Scientist: The target is an HTH cro/C1-type domain-containing protein from Mesoterricola silvestris: MAVRILGGTPMNDQDAPFFQALGSRIASARKALNRTQQELADQLGVAQQTYAKWEMGRARIQVDMLPRLAQGLQVSMDELVGVKTGPQPKRGPANNFEKRIERMRKLPRTKQQLILDMLDAFLAKASH

The starting design is a 64-residue minibinder: SSFEEELAFALYALDEVIDYIENGNEFSDDFDWMSPDTQRRLGRALDENDAEAFVEIFEAAAAQ

Modelled complex:
Amino acid sequence: MAVRILGGTPMNDQDAPFFQALGSRIASARKALNRTQQELADQLGVAQQTYAKWEMGRARIQVDMLPRLAQGLQVSMDELVGVKTGPQPKRGPANNFEKRIERMRKLPRTKQQLILDMLDAFLAKASH
Amino acid sequence: SSFEEELAFALYALDEVIDYIENGNEFSDDFDWMSPDTQRRLGRALDENDAEAFVEIFEAAAAQ
Repeated sequence: MAVRILGGTPMNDQDAPFFQALGSRIASARKALNRTQQELADQLGVAQQTYAKWEMGRARIQVDMLPRLAQGLQVSMDELVGVKTGPQPKRGPANNFEKRIERMRKLPRTKQQLILDMLDAFLAKASH
Repeated sequence: SSFEEELAFALYALDEVIDYIENGNEFSDDFDWMSPDTQRRLGRALDENDAEAFVEIFEAAAAQ
């Protein structure tokens, strides 16, 4: 398990999917509250850049921060960490992908191509 | 895996670009963590349809 370790960056391939999924849930919950990243960062006592990296899945979140984050986002700890014990949420990965496709279809064709080219460029750069 | 990680990062960036275009070519407050100069460079890349420039600038800013 040779990986980047310590706060501020993902540790390894096995840990990164967890923090990326967590970051996605954090971003969704914040946007549902109509709050900015700066507002949440101020409330949590962290820099906005640190908070933004959490949402991007580019940084580990210390475990003792999770309860405060759940409180600030007004979600349960179970919802924040992805424990599914009740009715399934409608916003699974496949559902999010379909919503992206619908939004892209409404854009001008040149912007649709731009977005596809961006995806290709991101994936070609891998691990940077 | 490494592919899933890069895809999730790309999709995060993609959602922000879609927001930019939908909002009349203006970045949301989610980009306030980047300097005004970085935001101008990202916006120029999008306006010029320069996907590689956008990705280079965005990845460099996110790695800080």

Where do they meet?

Colleague: Mainly the binder's first and third helices lie against the target's hydrophobic I115, M118, F122 and L123, with its basic R100, R103 and K111 nearby. Every structure and effect here comes from prediction, with no binding measured. Replaced residues are the binder's, and the partners they touch are the target's.

Scientist: In the first helix, L7 grazes L119 and L123. What does L7V do?

Colleague: Predicted binding is essentially unchanged, so leucine stays. Valine grazes only L123, and the lost contact probably matters little.

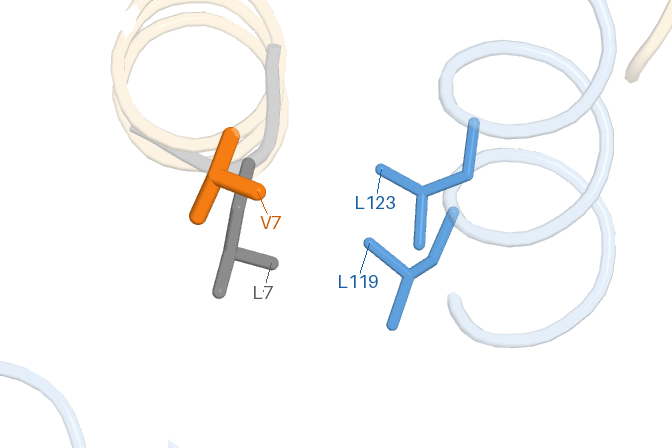
L7V beside target L119 and L123, with the old side chain gray, the new one orange and target residues blue. Throughout, dashed lines are the polar contacts of just the one model drawn; the text goes by what most predictions agree on, which may be fewer bonds.

Scientist: F58, in the third helix, rests on F122. And F58P?

Colleague: That is predicted to destabilize the complex severely, leaving no reliable pose. Proline removes an aromatic contact and probably disrupts the helix.

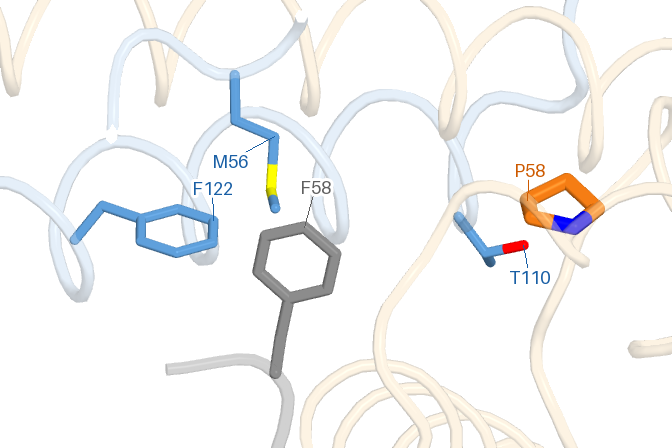
F58P overlaid on the earlier pose, with target M56, T110 and F122.

Scientist: F3, early in the first helix, contacts L123. What about F3Y?

Colleague: It is predicted to boost binding and becomes the working design. Tyrosine keeps L123 and reaches A126, though binder I18 loses M104. The added hydroxyl may suit this edge of the site.

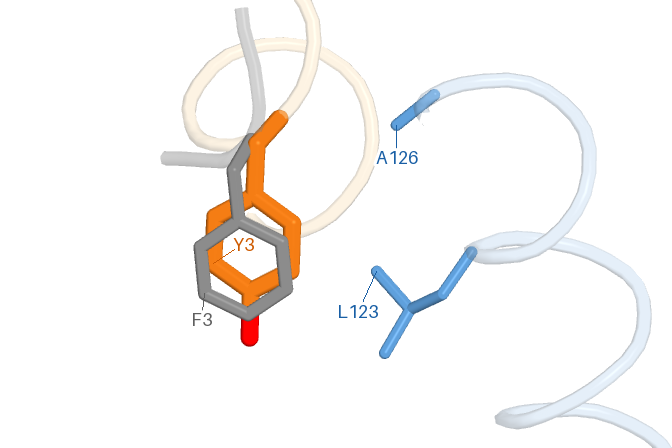
F3Y with target L123 and A126.

Scientist: Loop residue N49 hydrogen-bonds to K111, while third-helix V55 touches M118, A121 and F122. How does N49D with V55A fare?

Colleague: A predicted loss, so neither is kept. Aspartate forms a salt bridge with K111, but alanine no longer reaches M118. Lost packing may outweigh the charge pairing, though the effects can't be separated.

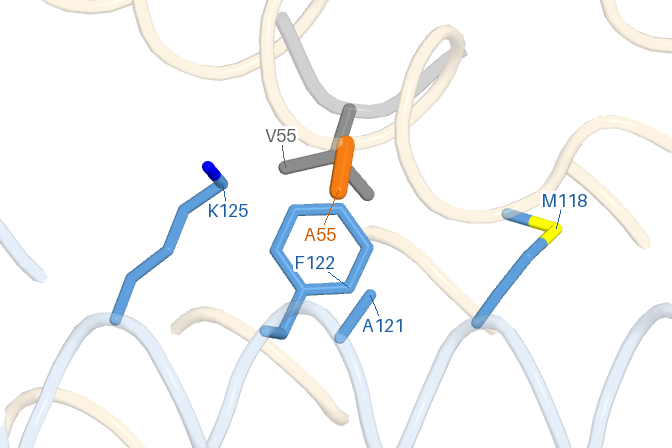
V55A with target M118, A121, F122 and K125.

Scientist: D15, in the first helix, forms a salt bridge with R100. And D15Y?

Colleague: This candidate is predicted to impair binding and is dropped. It has no dependable pose, perhaps because bulky, neutral tyrosine cannot balance the arginine's charge.

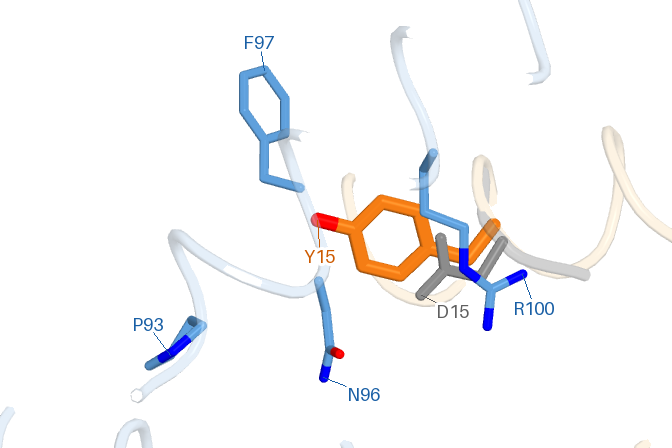
D15Y with target P93, N96, F97 and R100.

Scientist: First-helix Y12 hydrogen-bonds to Q37 and touches M56, while N49 bonds to K111. What about Y12E with N49F?

Colleague: Together they are predicted to diminish binding and are set aside. The binder sits differently, with glutamate brushing R100 and phenylalanine against P93 and F97. Losing either hydrogen bond could contribute.

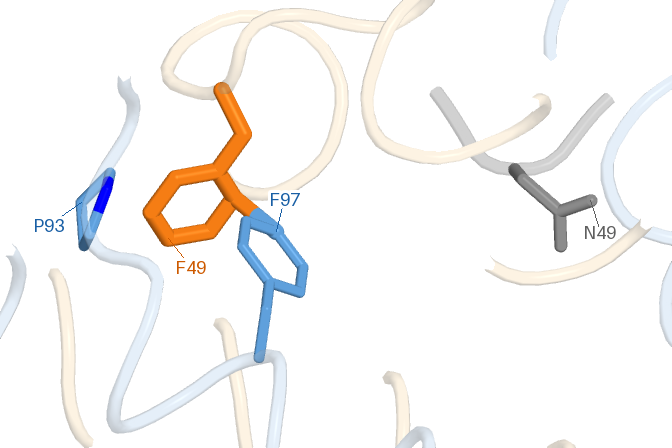
N49F with target P93 and F97, the old binder overlaid on the new pose.

Scientist: Loop residue D30 pairs with R30 and hydrogen-bonds to Q37's backbone. What does D30G do?

Colleague: The prediction hardly moves, and aspartate stays. Glycine only skims Q37, and binder L14 and D29 lose contacts too, so this loop's polar links seem dispensable.

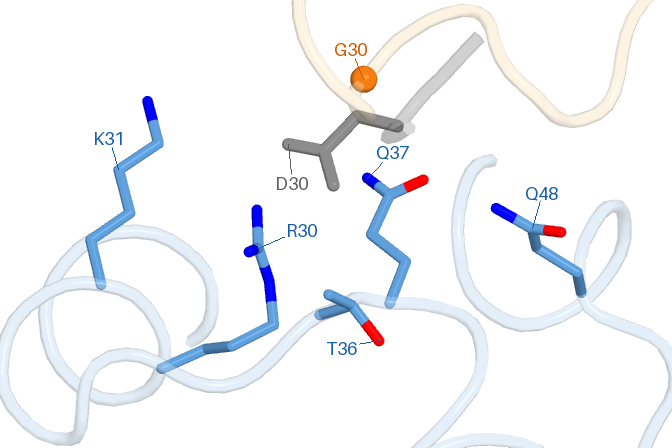
D30G with target R30, Q37 and Q48.

Scientist: E6, in the first helix, makes a salt bridge with R58 and touches A126. And E6Q?

Colleague: A predicted gain, which joins the working design. Glutamine keeps A126 as the pose shifts. Binder Y3 gains A21 and binder I18 regains M104, while binder E5 and F9 lose contacts with Q20, M56 and R58. Removing the charge may free the helix to settle better.

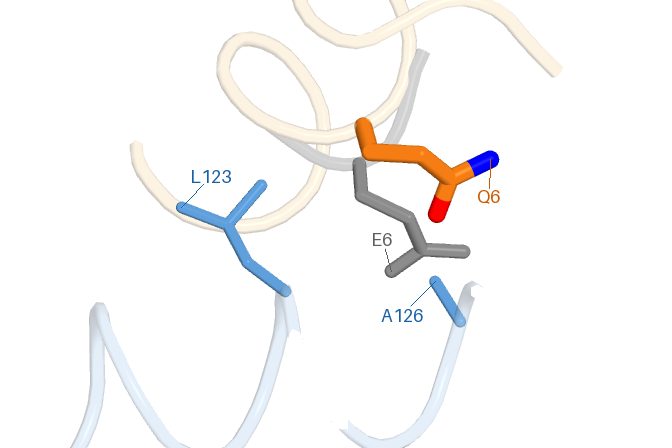
E6Q with target L123 and A126, the old binder overlaid on the new pose.

Scientist: L7 now lies against F18. What about L7F?

Colleague: Predicted binding stays about level, so leucine remains. The ring touches F18, V81, V83, F97, L119 and L123, but the extra packing brings no evident benefit. This position seems to tolerate hydrophobic residues of varied size.

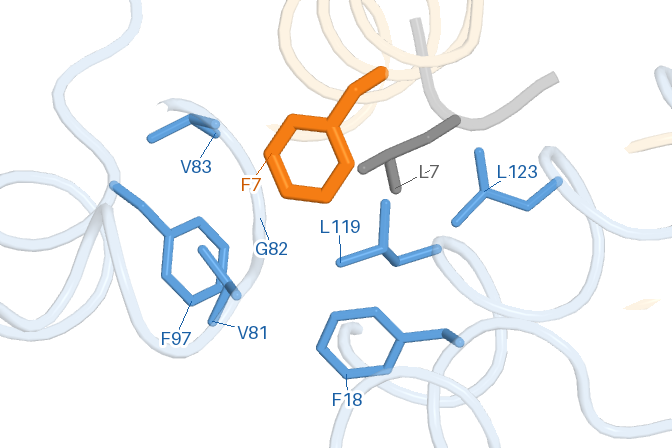
L7F with target F18, V81, V83, F97, L119 and L123.

Scientist: First-helix L14 nestles among I115, M118, L119 and F122, and N49 still bonds to K111. How does L14Q with N49A fare?

Colleague: The pair is rejected with a large predicted loss. The pose shifts, glutamine keeps only I115, and both position 49 and binder L46 lose their bonds to K111. A polar amide probably suits that greasy patch poorly, though either replacement could be responsible.

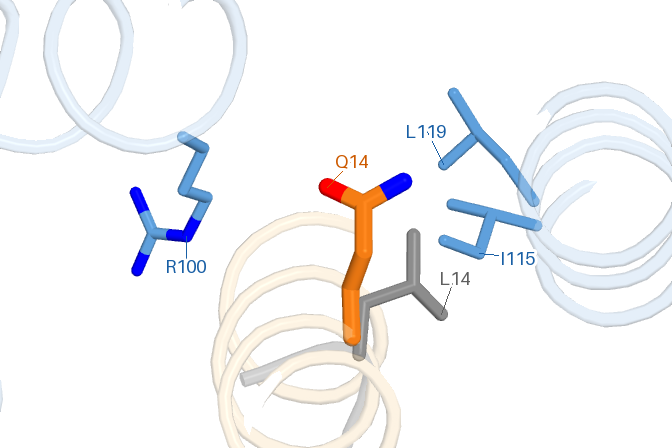
L14Q with target R100, I115 and L119, the old binder overlaid on the new pose.

Scientist: F54, in the third helix, touches M118 and F122. And F54S?

Colleague: No real change is predicted, and phenylalanine stays. Serine retains M118, which binder V55 now contacts too, perhaps compensating for the missing ring.

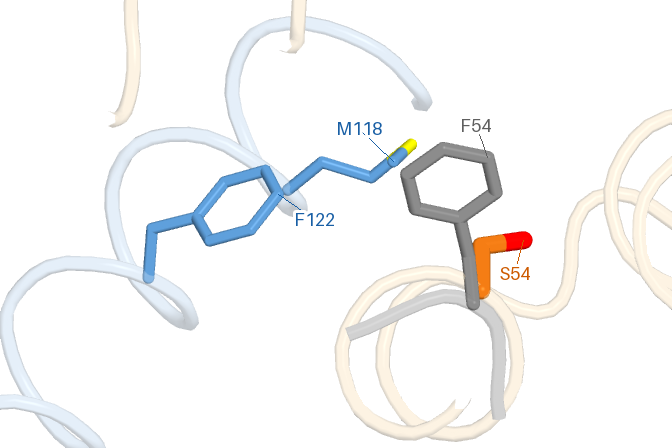
F54S with target M118 and F122.

Scientist: A13 rests on F122, and neighboring L14 on I115, M118, L119 and F122. What about A13G with L14V?

Colleague: This candidate is predicted to improve binding, and both replacements enter the working design. Glycine just brushes M118 and F122, while valine keeps I115 and L119. Smaller residues may let the helix fit more comfortably, but the contacts don't explain the gain, and neither earns credit alone.

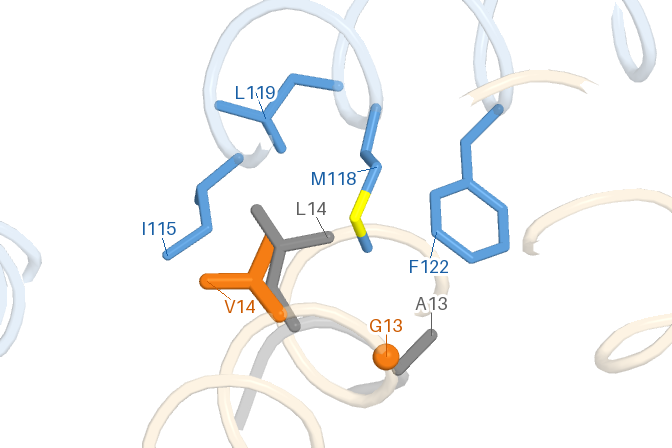
A13G and L14V with target I115, M118, L119 and F122.

Scientist: V55 sits against A121 and F122. What does V55W do?

Colleague: It is predicted to diminish binding sharply, so valine stays. Tryptophan touches M118 and F122 and hydrogen-bonds to M118's backbone, but binder Y3, L7 and F58 lose their holds on V81, V83 and F122. Its bulk probably pries the surfaces apart.

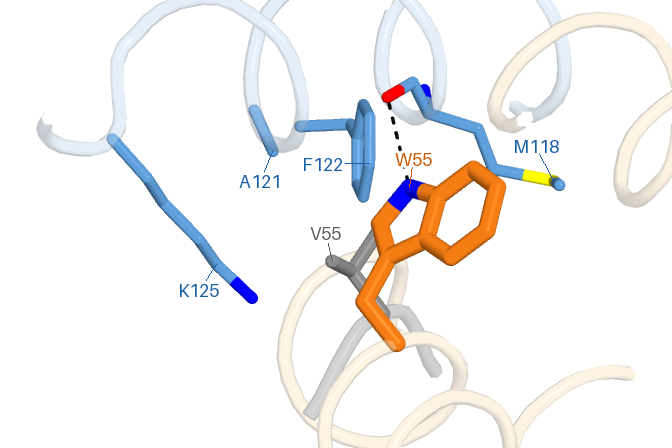
V55W with target M118, A121, F122 and K125.

Scientist: Q6 touches A126. What about going back with Q6E?

Colleague: The predicted loss is large, and glutamine remains. Glutamate still touches A126, but the pose shifts and binder L7 loses V83. Both directions of this swap suggest a preference for the neutral amide.

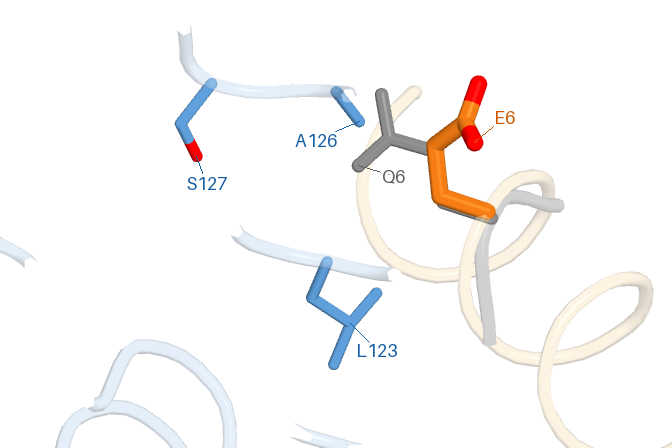
Q6E with target L123, A126 and S127.

Scientist: V14 contacts I115 and L119, and third-helix A51 contacts D117 and M118. And V14Q with A51V?

Colleague: They are predicted to destabilize the complex greatly and are discarded. No trustworthy pose emerges. Glutamine may again clash with hydrophobic surroundings, or valine may crowd position 51.

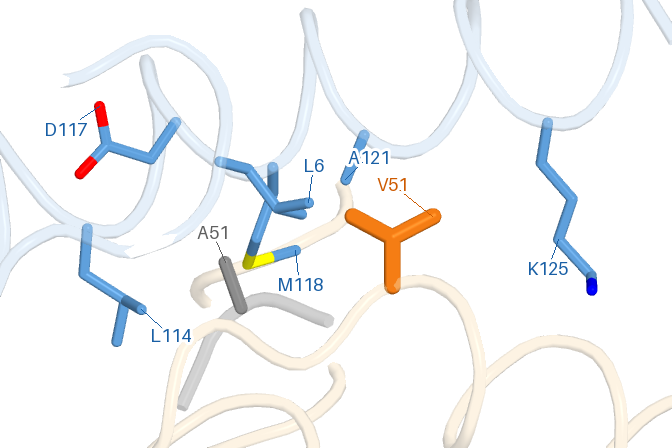
A51V overlaid on the earlier pose, with target L114, D117, M118 and A121.

Scientist: E4, in the first helix, lies against K84. What about E4M?

Colleague: Glutamate stays, as methionine is predicted to impair binding badly. It merely grazes Q20 in a shifted pose, and binder Y3 loses A21, V81 and L123. An acid near the lysine may help position this end of the helix.

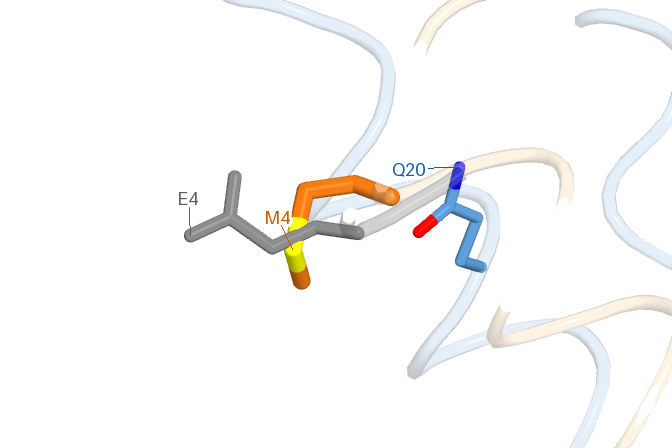
E4M with target Q20, the old binder overlaid on the new pose.

Scientist: F9, in the same helix, rests on F122. How does F9L fare?

Colleague: It brings a steep predicted loss and isn't kept. Leucine still touches F122, but the binder shifts and its Y3 again loses A21, V81 and L123. The flat ring may help set the helix's position.

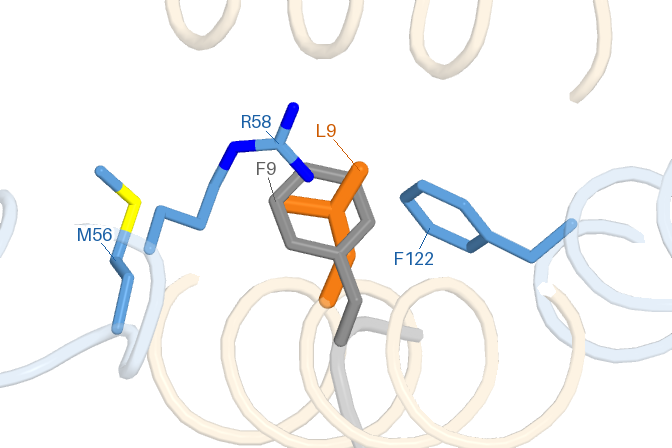
F9L with target M56, R58 and F122, the old binder overlaid on the new pose.

Scientist: Next door, A10 also touches F122. And A10L?

Colleague: That is predicted to diminish binding greatly, so alanine stays. Leucine reaches L119, F122 and L123, so lost contacts aren't the explanation. It may be too large for the space.

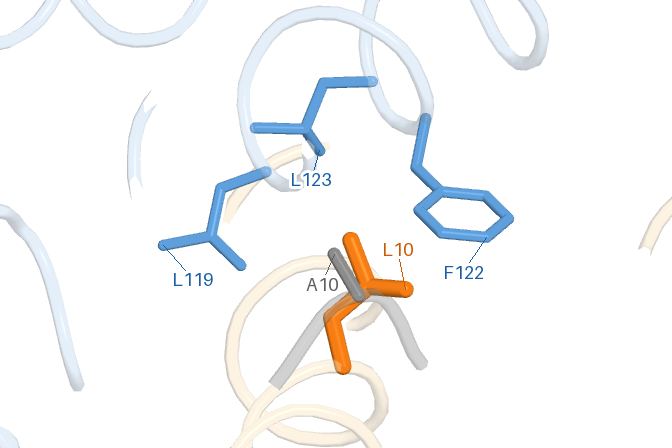
A10L with target L119, F122 and L123.

Scientist: Which design comes out best overall?

Colleague: The one carrying F3Y, E6Q, A13G and L14V, with a large predicted gain over the start and a confidently modelled interface: SSYEEQLAFALYGVDEVIDYIENGNEFSDDFDWMSPDTQRRLGRALDENDAEAFVEIFEAAAAQ

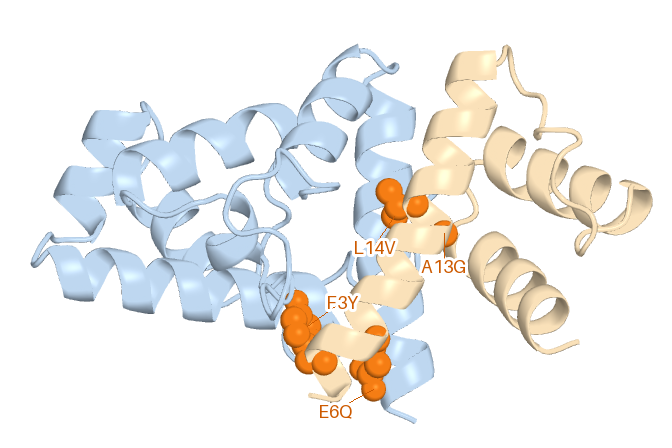
The final complex, target pale blue and binder pale orange, with side chains that differ from the start as orange spheres.

Scientist: So what does this target want from a binder?

Colleague: The predictions favor a close hydrophobic fit around target I115, M118, L119 and F122. On the binder, that means aromatic F9 and F58, small A10, compact V55, and G13 together with V14. Near the start of the first helix, they favor Y3, which touches target A21 and L123 and hydrogen-bonds to V81's backbone, along with acidic E4 and neutral Q6.

Binder D15 pairs with target R100, and binder D19 and E22, though untested, pair with R103. Binder N49 bonds to target K111, but is only ever replaced alongside another residue, so its own worth is uncertain. Binder positions 7, 30 and 54 appear tolerant.

The predictions argue against bulk at binder positions 10 and 55, proline at 58, glutamate at 6, losing the acids at 4 or 15, and probably a polar residue at 14. Added contacts alone don't ensure a predicted gain.